Scientist: The site features a tryptophan on a helix, beside a strand that can pair with a binder. The target is a family 3 universal stress protein from Salinisphaera: MSREILVPLDLSQPDSIELALPYAVQWARARDASVHLVTVLPDINAGMYPYVAVEATEESRQSAQDRLDEVAAEHIPADLNSATSVLIGRMPRYLIDEINRTHPDMVVMAAHDPGLADIFLGSVSGAVVGHAHCPVLVIRDPELHR

Our starting minibinder has 89 residues: DEDEDENDLILIYIFFQTMNLKDAEEFLEQLVEVFKGRVSEESYRRMERAVDEAIEALREQVSDDGEDDEREVTLLVQIKVAKILDLSQ

Here is the predicted structure of the unmutated complex.
């Protein structure tokens, strides 16, 4: 039976990827679980600007999938099972829906500190924490800016 | 002897919602193991203290009427360096 550690990733933030995945791997080992990497591409359909809604095209999805597979190969040890998913939709809603659909053992995510004065989790991680029905580990490491 | 090397600490937020006490305590105990060897000794001690305080708080939340294990708990654990994060959403 599959146990999962779900790891939402922002592919535009490689420092966050480097921060989150080592901890997800350690938790996966502790839980005898696989690591499921998820990224969400925006669905900018927004009814305001139909031409803008093209960014979540098949090419964008495939490019994100290829990158996510590369991240898994680079960071998930071969003796652990991994899975990757690209979702298209509005953050954080689609991520929360995926969490509640798959029922992971926990969520591990990084939150980047965009300014040293920030004391909140960020809108995405805060929403996940407020709505998930499993433990959520949010990791920030200011040392990544050194 | 106040030390501002807290910038070398990671910030850990663990949120439990609708979990029983036993599962929440197990996750908190695993927190220490996950960070062992990944942070400085001072950071590790702070994490141990934060986990101990969180477990104590969970037990206070549940044990008012002696019903353990099956009660749902809600807790946010923060292990925080000397930084203030701006809530700008």
């Amino acid at each position: 039976m599959s146990r999962e550690i779900l790891v939402p990733l922002d592919l535009s933030q490689p420092d966050s990827i480097e921060l989150a995945l080592p901890y997800a791997v350690q938790w996966a080992r502790a839980r005898d679980a696989s690591v499921h990497l998820v990224t969400v591409l925006p669905d900018i359909n927004a009814g305001m600007y139909p031409y803008v809604a093209v960014e979540a095209t098949e090419e964008s999805r495939q490019s994100a999938q290829d990158r996510l597979d590369e991240v898994a190969a680079e960071h998930i040890p071969a003796d652990l099972n991994s899975a990757t998913s690209v979702l298209i939709g509005r953050m954080p809603r689609y991520l929360i829906d995926e969490i509640n659909r798959t029922h992971p053992d926990m969520v591990v995510m990084a939150a980047h500190d965009p300014g040293l004065a920030d004391i909140f989790l960020g809108s995405v991680s805060g929403a996940v924490v407020g709505h998930a029905h499993c433990p959520v580990l949010v990791i920030r490491d200011p040392e990544l800016h050194r | 002897d106040e030390d501002e090397d807290e910038n070398d600490l990671i910030l850990i937020y663990i949120f439990f919602q609708t979990m029983n006490l036993k599962d929440a305590e197990e996750f908190l105990e695993q927190l220490v193991e996950v960070f062992k060897g990944r942070v400085s000794e001072e950071s590790y001690r702070r994490m141990e203290r934060a986990v101990d305080e969180a477990i104590e708080a969970l037990r206070e939340q549940v044990s008012d009427d002696g019903e353990d294990d099956e009660r749902e708990v809600t807790l946010l654990v923060q292990i925080k360096v000397a930084k203030i994060l701006d809530l700008s959403q």

Colleague: The structures and outcomes are all computational, coming from a prediction model rather than an assay. The binder's first strand pairs with target residues Val136 to Arg140, and its second helix lies against the target's Trp27. Mutated residues are always the binder's, and the partners they touch are the target's.

Scientist: What does Ile84Leu do? That loop isoleucine has no lasting contact.

Colleague: It ranks better and becomes the parent. Leucine reaches target Pro22 and Tyr23, probably because branching farther from the backbone suits those rings.

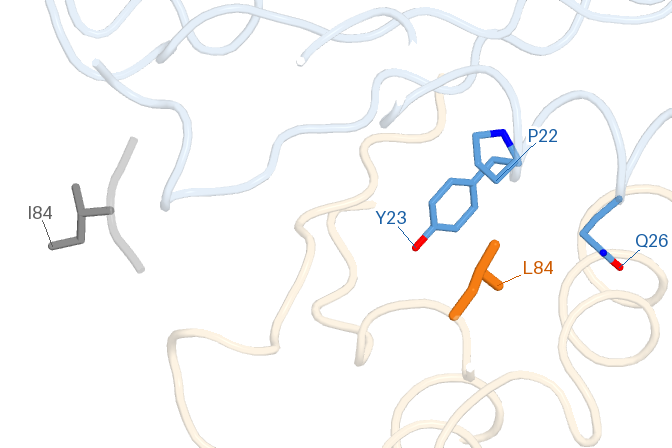
Ile84Leu near Pro22 and Tyr23, with the old side chain gray, the new one orange and target residues blue. Only one of the repeated predictions is pictured each time, with dashes for its possible hydrogen bonds; the text counts only contacts that most of the models share.

Scientist: And Ile10Val, where the strand touches target Leu19 and Asp141?

Colleague: It is predicted to be harmless, but isn't kept. Valine trades Leu19 for Ile139, perhaps an even exchange.

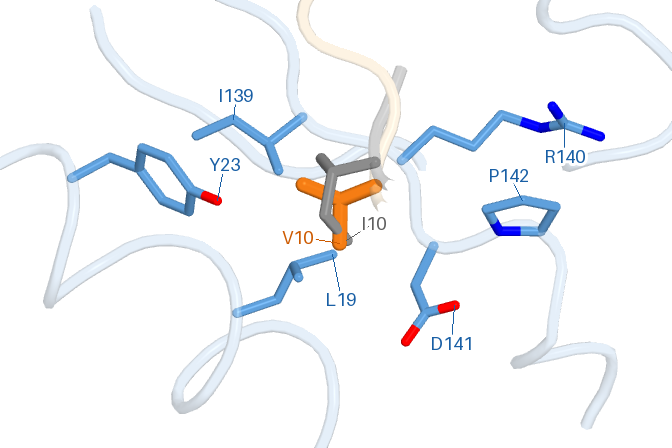
Ile10Val beside Leu19, Ile139 and Asp141.

Scientist: In the helix, Gln30 rests on target Trp27 and hydrogen-bonds to Ala30's backbone. What about Gln30Glu?

Colleague: This candidate comes out ahead in the prediction and is carried forward. Glutamate stays on Trp27 and forms a salt bridge with target Arg31, so complementary charge likely explains the gain.

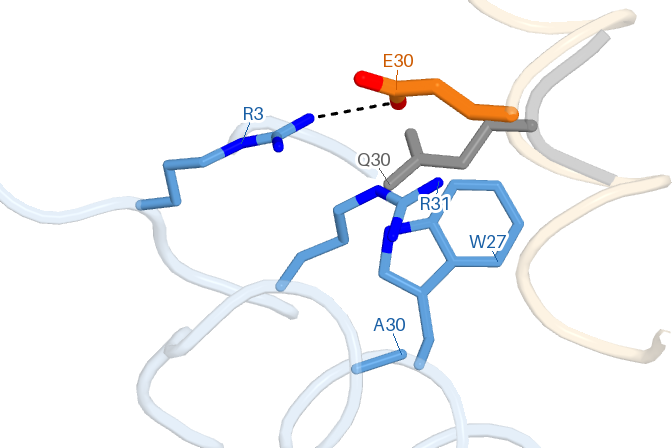
Gln30Glu with Trp27 and Arg31.

Scientist: Leu11 pairs through its backbone with target Arg140. How does Leu11Asp fare?

Colleague: It ranks level, so the parent stays. Aspartate adds a salt bridge to Arg140, but binder Thr18 loses its hydrogen bond to target His133, possibly cancelling the benefit.

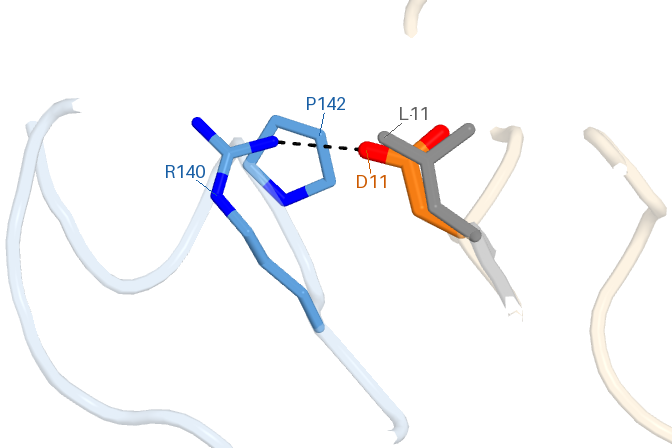
Leu11Asp beside Arg140.

Scientist: Gln17Ser changes a loop residue lying against target Gly130.

Colleague: The ranking holds, and it isn't adopted. Serine only grazes Val129, Gly130 and Ala132, suggesting that glutamine's contact adds little.

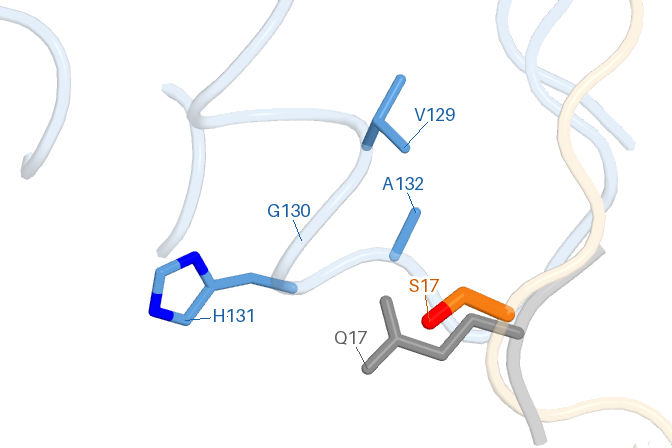
Gln17Ser near Val129, Gly130 and Ala132.

Scientist: What about Ser88Asn, in a loop with no regular partner?

Colleague: It makes no difference in silico and is set aside. Asparagine finds no partner either.

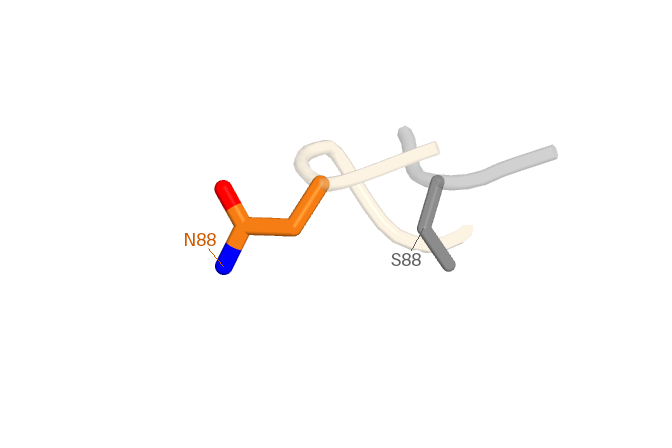
Ser88Asn, with no target residue close enough to show.

Scientist: Now take Tyr13Leu, Ile14Phe and Glu30Asp together. Tyr13 hydrogen-bonds to target Val138 and Arg140, Ile14 touches Leu137, and Glu30 meets Trp27 and Arg31.

Colleague: They rank far worse, with no reliable placement of the binder. Phenylalanine might crowd the interface, or aspartate fall short of Arg31, but their effects can't be separated.

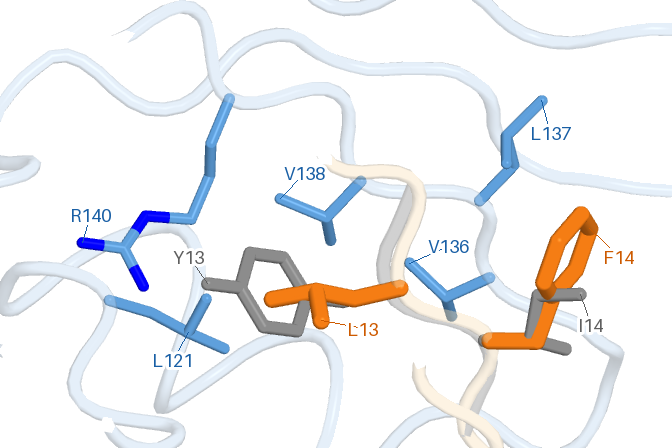
Tyr13Leu and Ile14Phe near Leu137, Val138 and Arg140.

Scientist: How about Asn7Val, Tyr13Asp and Leu31Phe? Asn7 brushes target Glu143, Tyr13 holds Val138 and Arg140, and Leu31 touches Trp27.

Colleague: The set ties with the parent, which stays. Val7 makes no steady contact, Asp13 keeps the backbone pairing and forms a salt bridge with Arg140, and Phe31 spans Trp27 and Leu137. Position 13 apparently needn't be aromatic in this company.

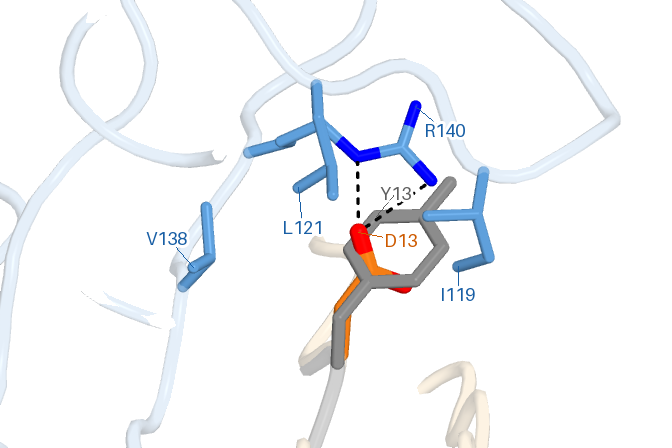
Tyr13Asp beside Val138 and Arg140.

Scientist: Next are Phe15Leu, Glu33Asn and Arg38Met. Phe15 touches target Val129 and pairs with Val136, Glu33 has no steady partner, and Arg38 leans on Gln26.

Colleague: This candidate underperforms badly in silico, and its position on the target is uncertain. Lost packing at 15 or 38 could contribute, though neither is isolated.

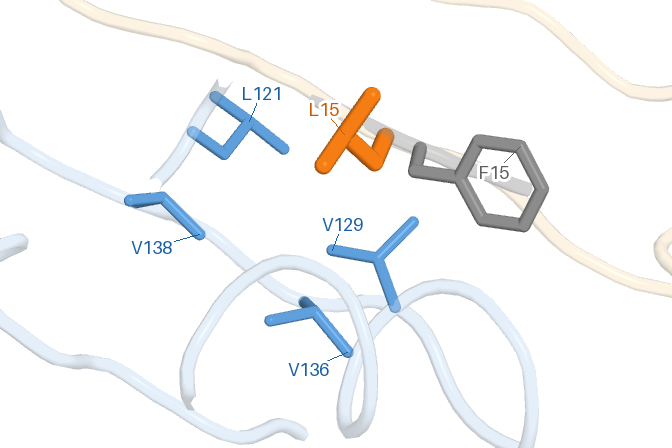
Phe15Leu near Val129 and Val136.

Scientist: And Asn7Leu, Gln17Asn and Val34Ser? Asn7 skims target Glu143, Gln17 meets Gly130, and Val34 nestles against Gln26, Trp27 and Ala30.

Colleague: Together they are predicted to be harmful. Leu7 has no partner, while Asn17 hydrogen-bonds to the backbone of Val129 and Gly130, and Ser34 to Gln26. Binder positions 30 and 34 both lose Trp27, so the polar contacts probably fail to replace that packing.

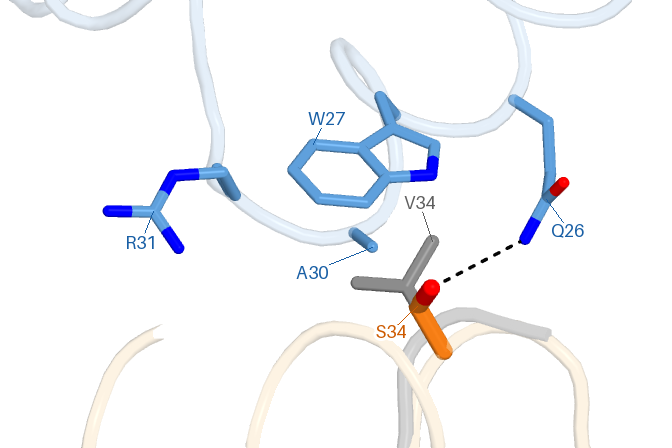
Val34Ser beside Gln26, Trp27 and Ala30.

Scientist: Suppose we combine Leu11Asp, Ile12Leu and Leu31Phe. Leu11 pairs with target Arg140, Ile12 touches Tyr23, Leu137 and Ile139, and Leu31 sits on Trp27.

Colleague: The combination outperforms the parent in silico and replaces it. Asp11 keeps the backbone bond, Leu12 retains Tyr23 and Ile139, and Phe31 adds Leu137, which binder residues 12, 14 and 27 release. This hydrophobic repacking may be the reason, but no single mutation can take the credit.

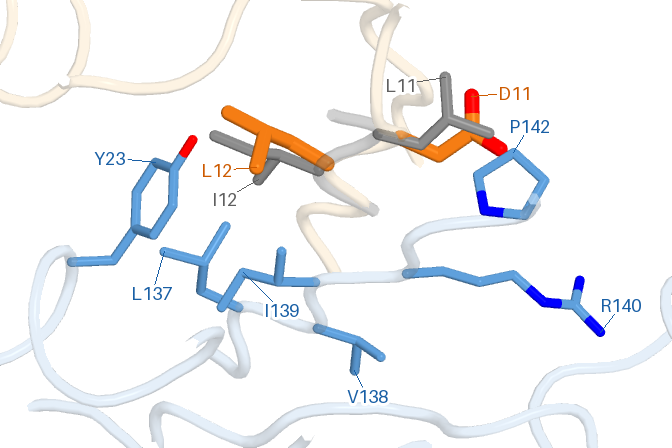
Ile12Leu and Leu11Asp near Tyr23, Ile139 and Arg140.

Scientist: What of Phe31Glu alone, replacing that ring against target Trp27 and Leu137?

Colleague: It comes out far behind in the prediction, with no dependable binding arrangement. Burying a charge against those nonpolar side chains is probably costly, even with target Arg31 nearby.

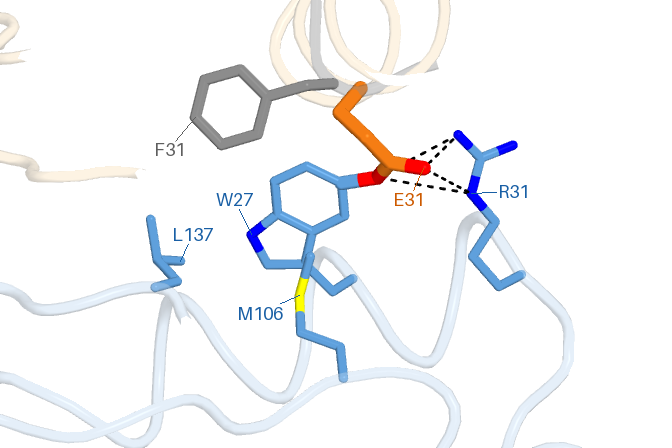
Phe31Glu near Trp27, Arg31 and Leu137.

Scientist: Consider Asp11Gln, Tyr13Val and Phe31Met. Asp11 pairs with target Arg140, Tyr13 covers Leu121, Val138 and Arg140, and Phe31 bridges Trp27 and Leu137.

Colleague: That ranks worse. Gln11 gains a hydrogen bond to Arg140, but Val13 keeps only its backbone pairing and Met31 misses Leu137. Thinner packing is a plausible cause.

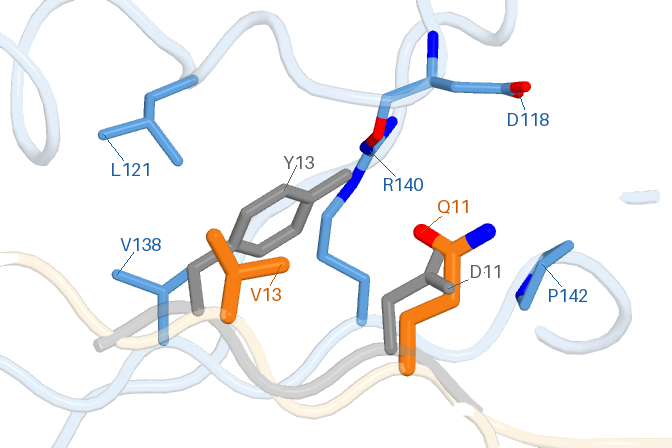
Tyr13Val and Asp11Gln near Leu121, Val138 and Arg140.

Scientist: What about Leu12Val, Phe15Ile and Val34Lys? Leu12 touches target Tyr23 and Ile139, Phe15 meets Val129 and Val136, and Val34 contacts Gln26, Trp27 and Ala30.

Colleague: The trio is predicted to be very harmful, and the model can't place the binder with confidence. Lysine may fit poorly beside Trp27, or smaller strand residues may leave gaps, but the cause is unresolved.

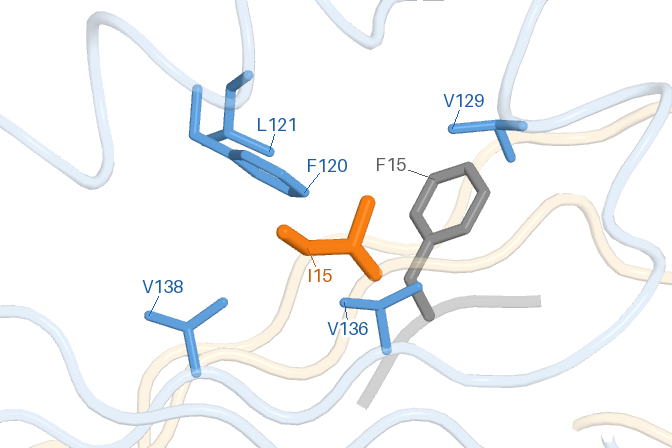
Phe15Ile near Phe120, Val129 and Val136.

Scientist: Does Glu70Ser matter? That loop glutamate has no persistent contact.

Colleague: It is predicted to be neutral and isn't kept. Serine also stays clear of the target.

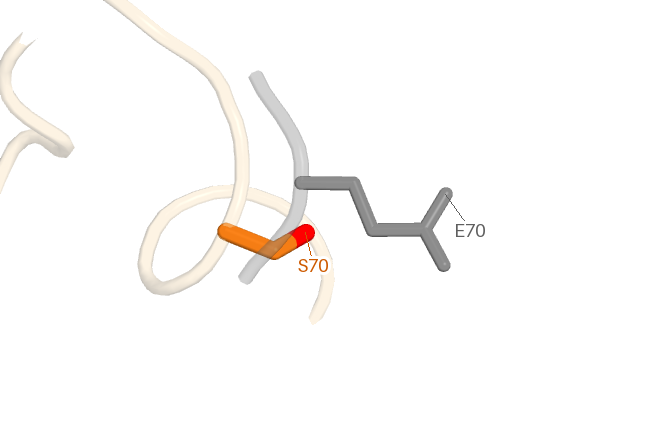
Glu70Ser, with no target residue near enough to draw.

Scientist: Take Phe15Gln, Glu30Gln and Val34Met. Phe15 contacts target Val129 and Val136, Glu30 meets Trp27 and Arg31, and Val34 lies against Gln26, Trp27 and Ala30.

Colleague: They rank much worse. Gln15 and Met34 keep those partners, but Gln30 reduces the salt bridge to a hydrogen bond, and binder Phe35 loses Gln26 and Trp27. Undoing the earlier gain at 30 likely contributes, as might a polar residue beside Val129.

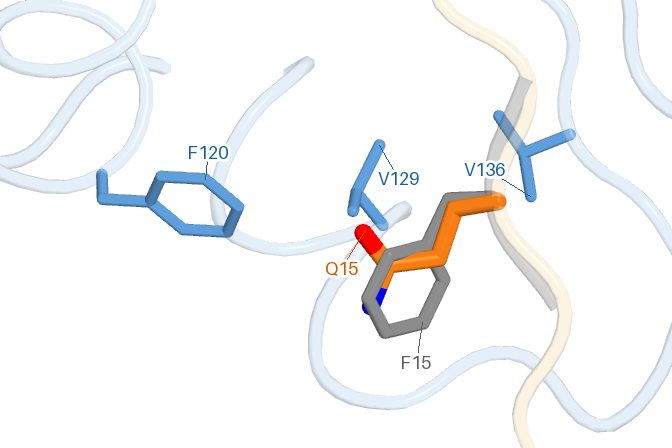
Phe15Gln beside Val129 and Val136.

Scientist: How do Gln17Ser, Phe35Tyr and Ser88Asn do? Gln17 now hydrogen-bonds to the backbone of target Gly130 and Ala132, Phe35 touches Tyr23, Gln26 and Trp27, and Ser88 has no partner.

Colleague: They are predicted to be helpful, giving a new parent. Tyr35 hydrogen-bonds to Tyr23's backbone, Ser17 bonds to Ala132's, and Asn88 remains free. The two loop mutations are each neutral on an earlier parent, which points toward the tyrosine's hydroxyl without isolating it.

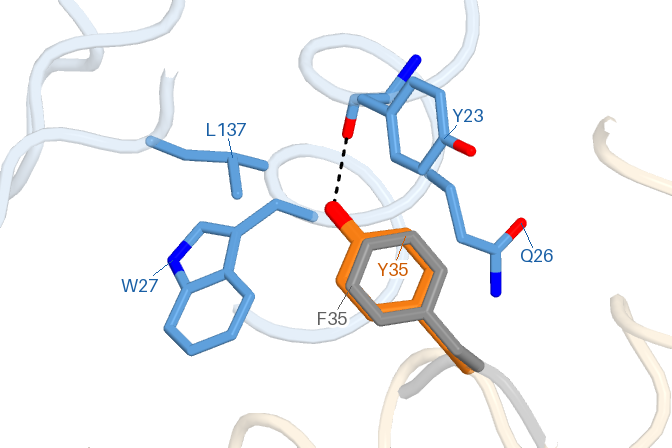
Phe35Tyr with Tyr23, Gln26 and Trp27.

Scientist: And Asn7Ser, Phe15Ile and Thr18Gly? Asn7 grazes target Glu143, Phe15 pairs with and rests on Val136, and Thr18 hydrogen-bonds to His133.

Colleague: The ranking is about the same, so the parent stands. Ser7 still grazes Glu143, Gly18 bonds to His133 through its backbone, and Ile15 keeps the pairing while touching Phe120 and Val129. Isoleucine seems tolerable here, so it may not explain the earlier drop with Leu12Val and Val34Lys.

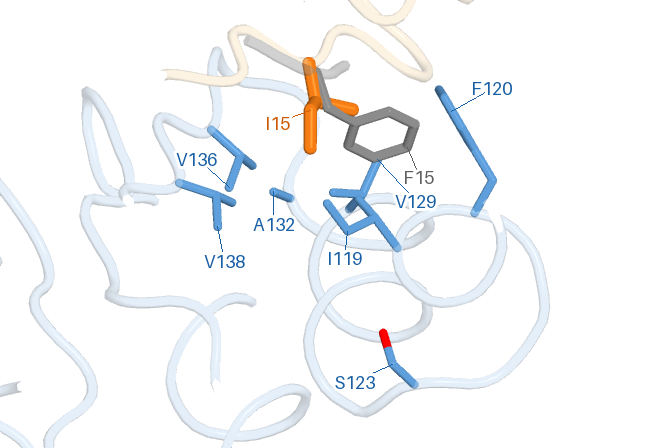
Phe15Ile among Phe120, Val129 and Val136.

Scientist: Which design is best overall?

Colleague: The one carrying Leu11Asp, Ile12Leu, Gln17Ser, Gln30Glu, Leu31Phe, Phe35Tyr, Ile84Leu and Ser88Asn. It ranks far better than the start, with a confidently predicted interface: DEDEDENDLIDLYIFFSTMNLKDAEEFLEEFVEVYKGRVSEESYRRMERAVDEAIEALREQVSDDGEDDEREVTLLVQIKVAKLLDLNQ

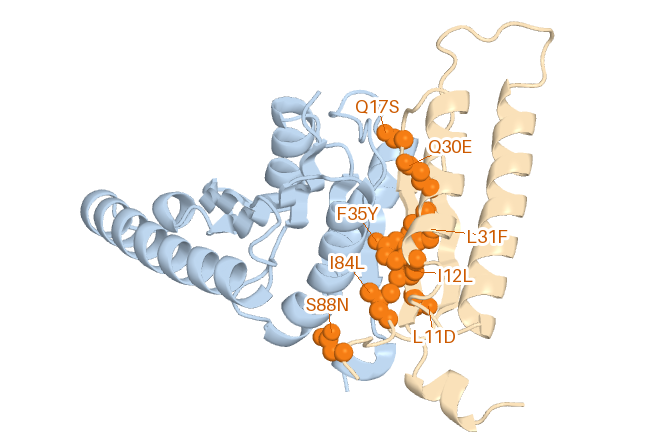
The final complex, with the target pale blue, the binder pale orange and the changed side chains as orange spheres.

Scientist: So what does this target want from a binder?

Colleague: The predictions favor a strand whose positions 11, 13 and 15 pair with the backbone of target Arg140, Val138 and Val136. Side chains there have some latitude: leucine or aspartate at 11, tyrosine or aspartate at 13, and phenylalanine or isoleucine at 15 all appear in candidates that hold their rank.

They also favor hydrophobic cover for target Trp27, Leu137 and Tyr23, supplied by binder Leu12, Phe27, Phe31, Val34, Tyr35 and Leu84. The clearest polar preference is glutamate at binder position 30, facing the target's arginine. Tyr35 and Ser17 add hydrogen bonds to the target's backbone, though their individual value is less certain.

Avoid an acid at binder position 31, and be wary of replacing Glu30 or Val34, since every combination that does so ranks worse. Extra polar contacts alone promise little, especially when they cost packing around the target's tryptophan.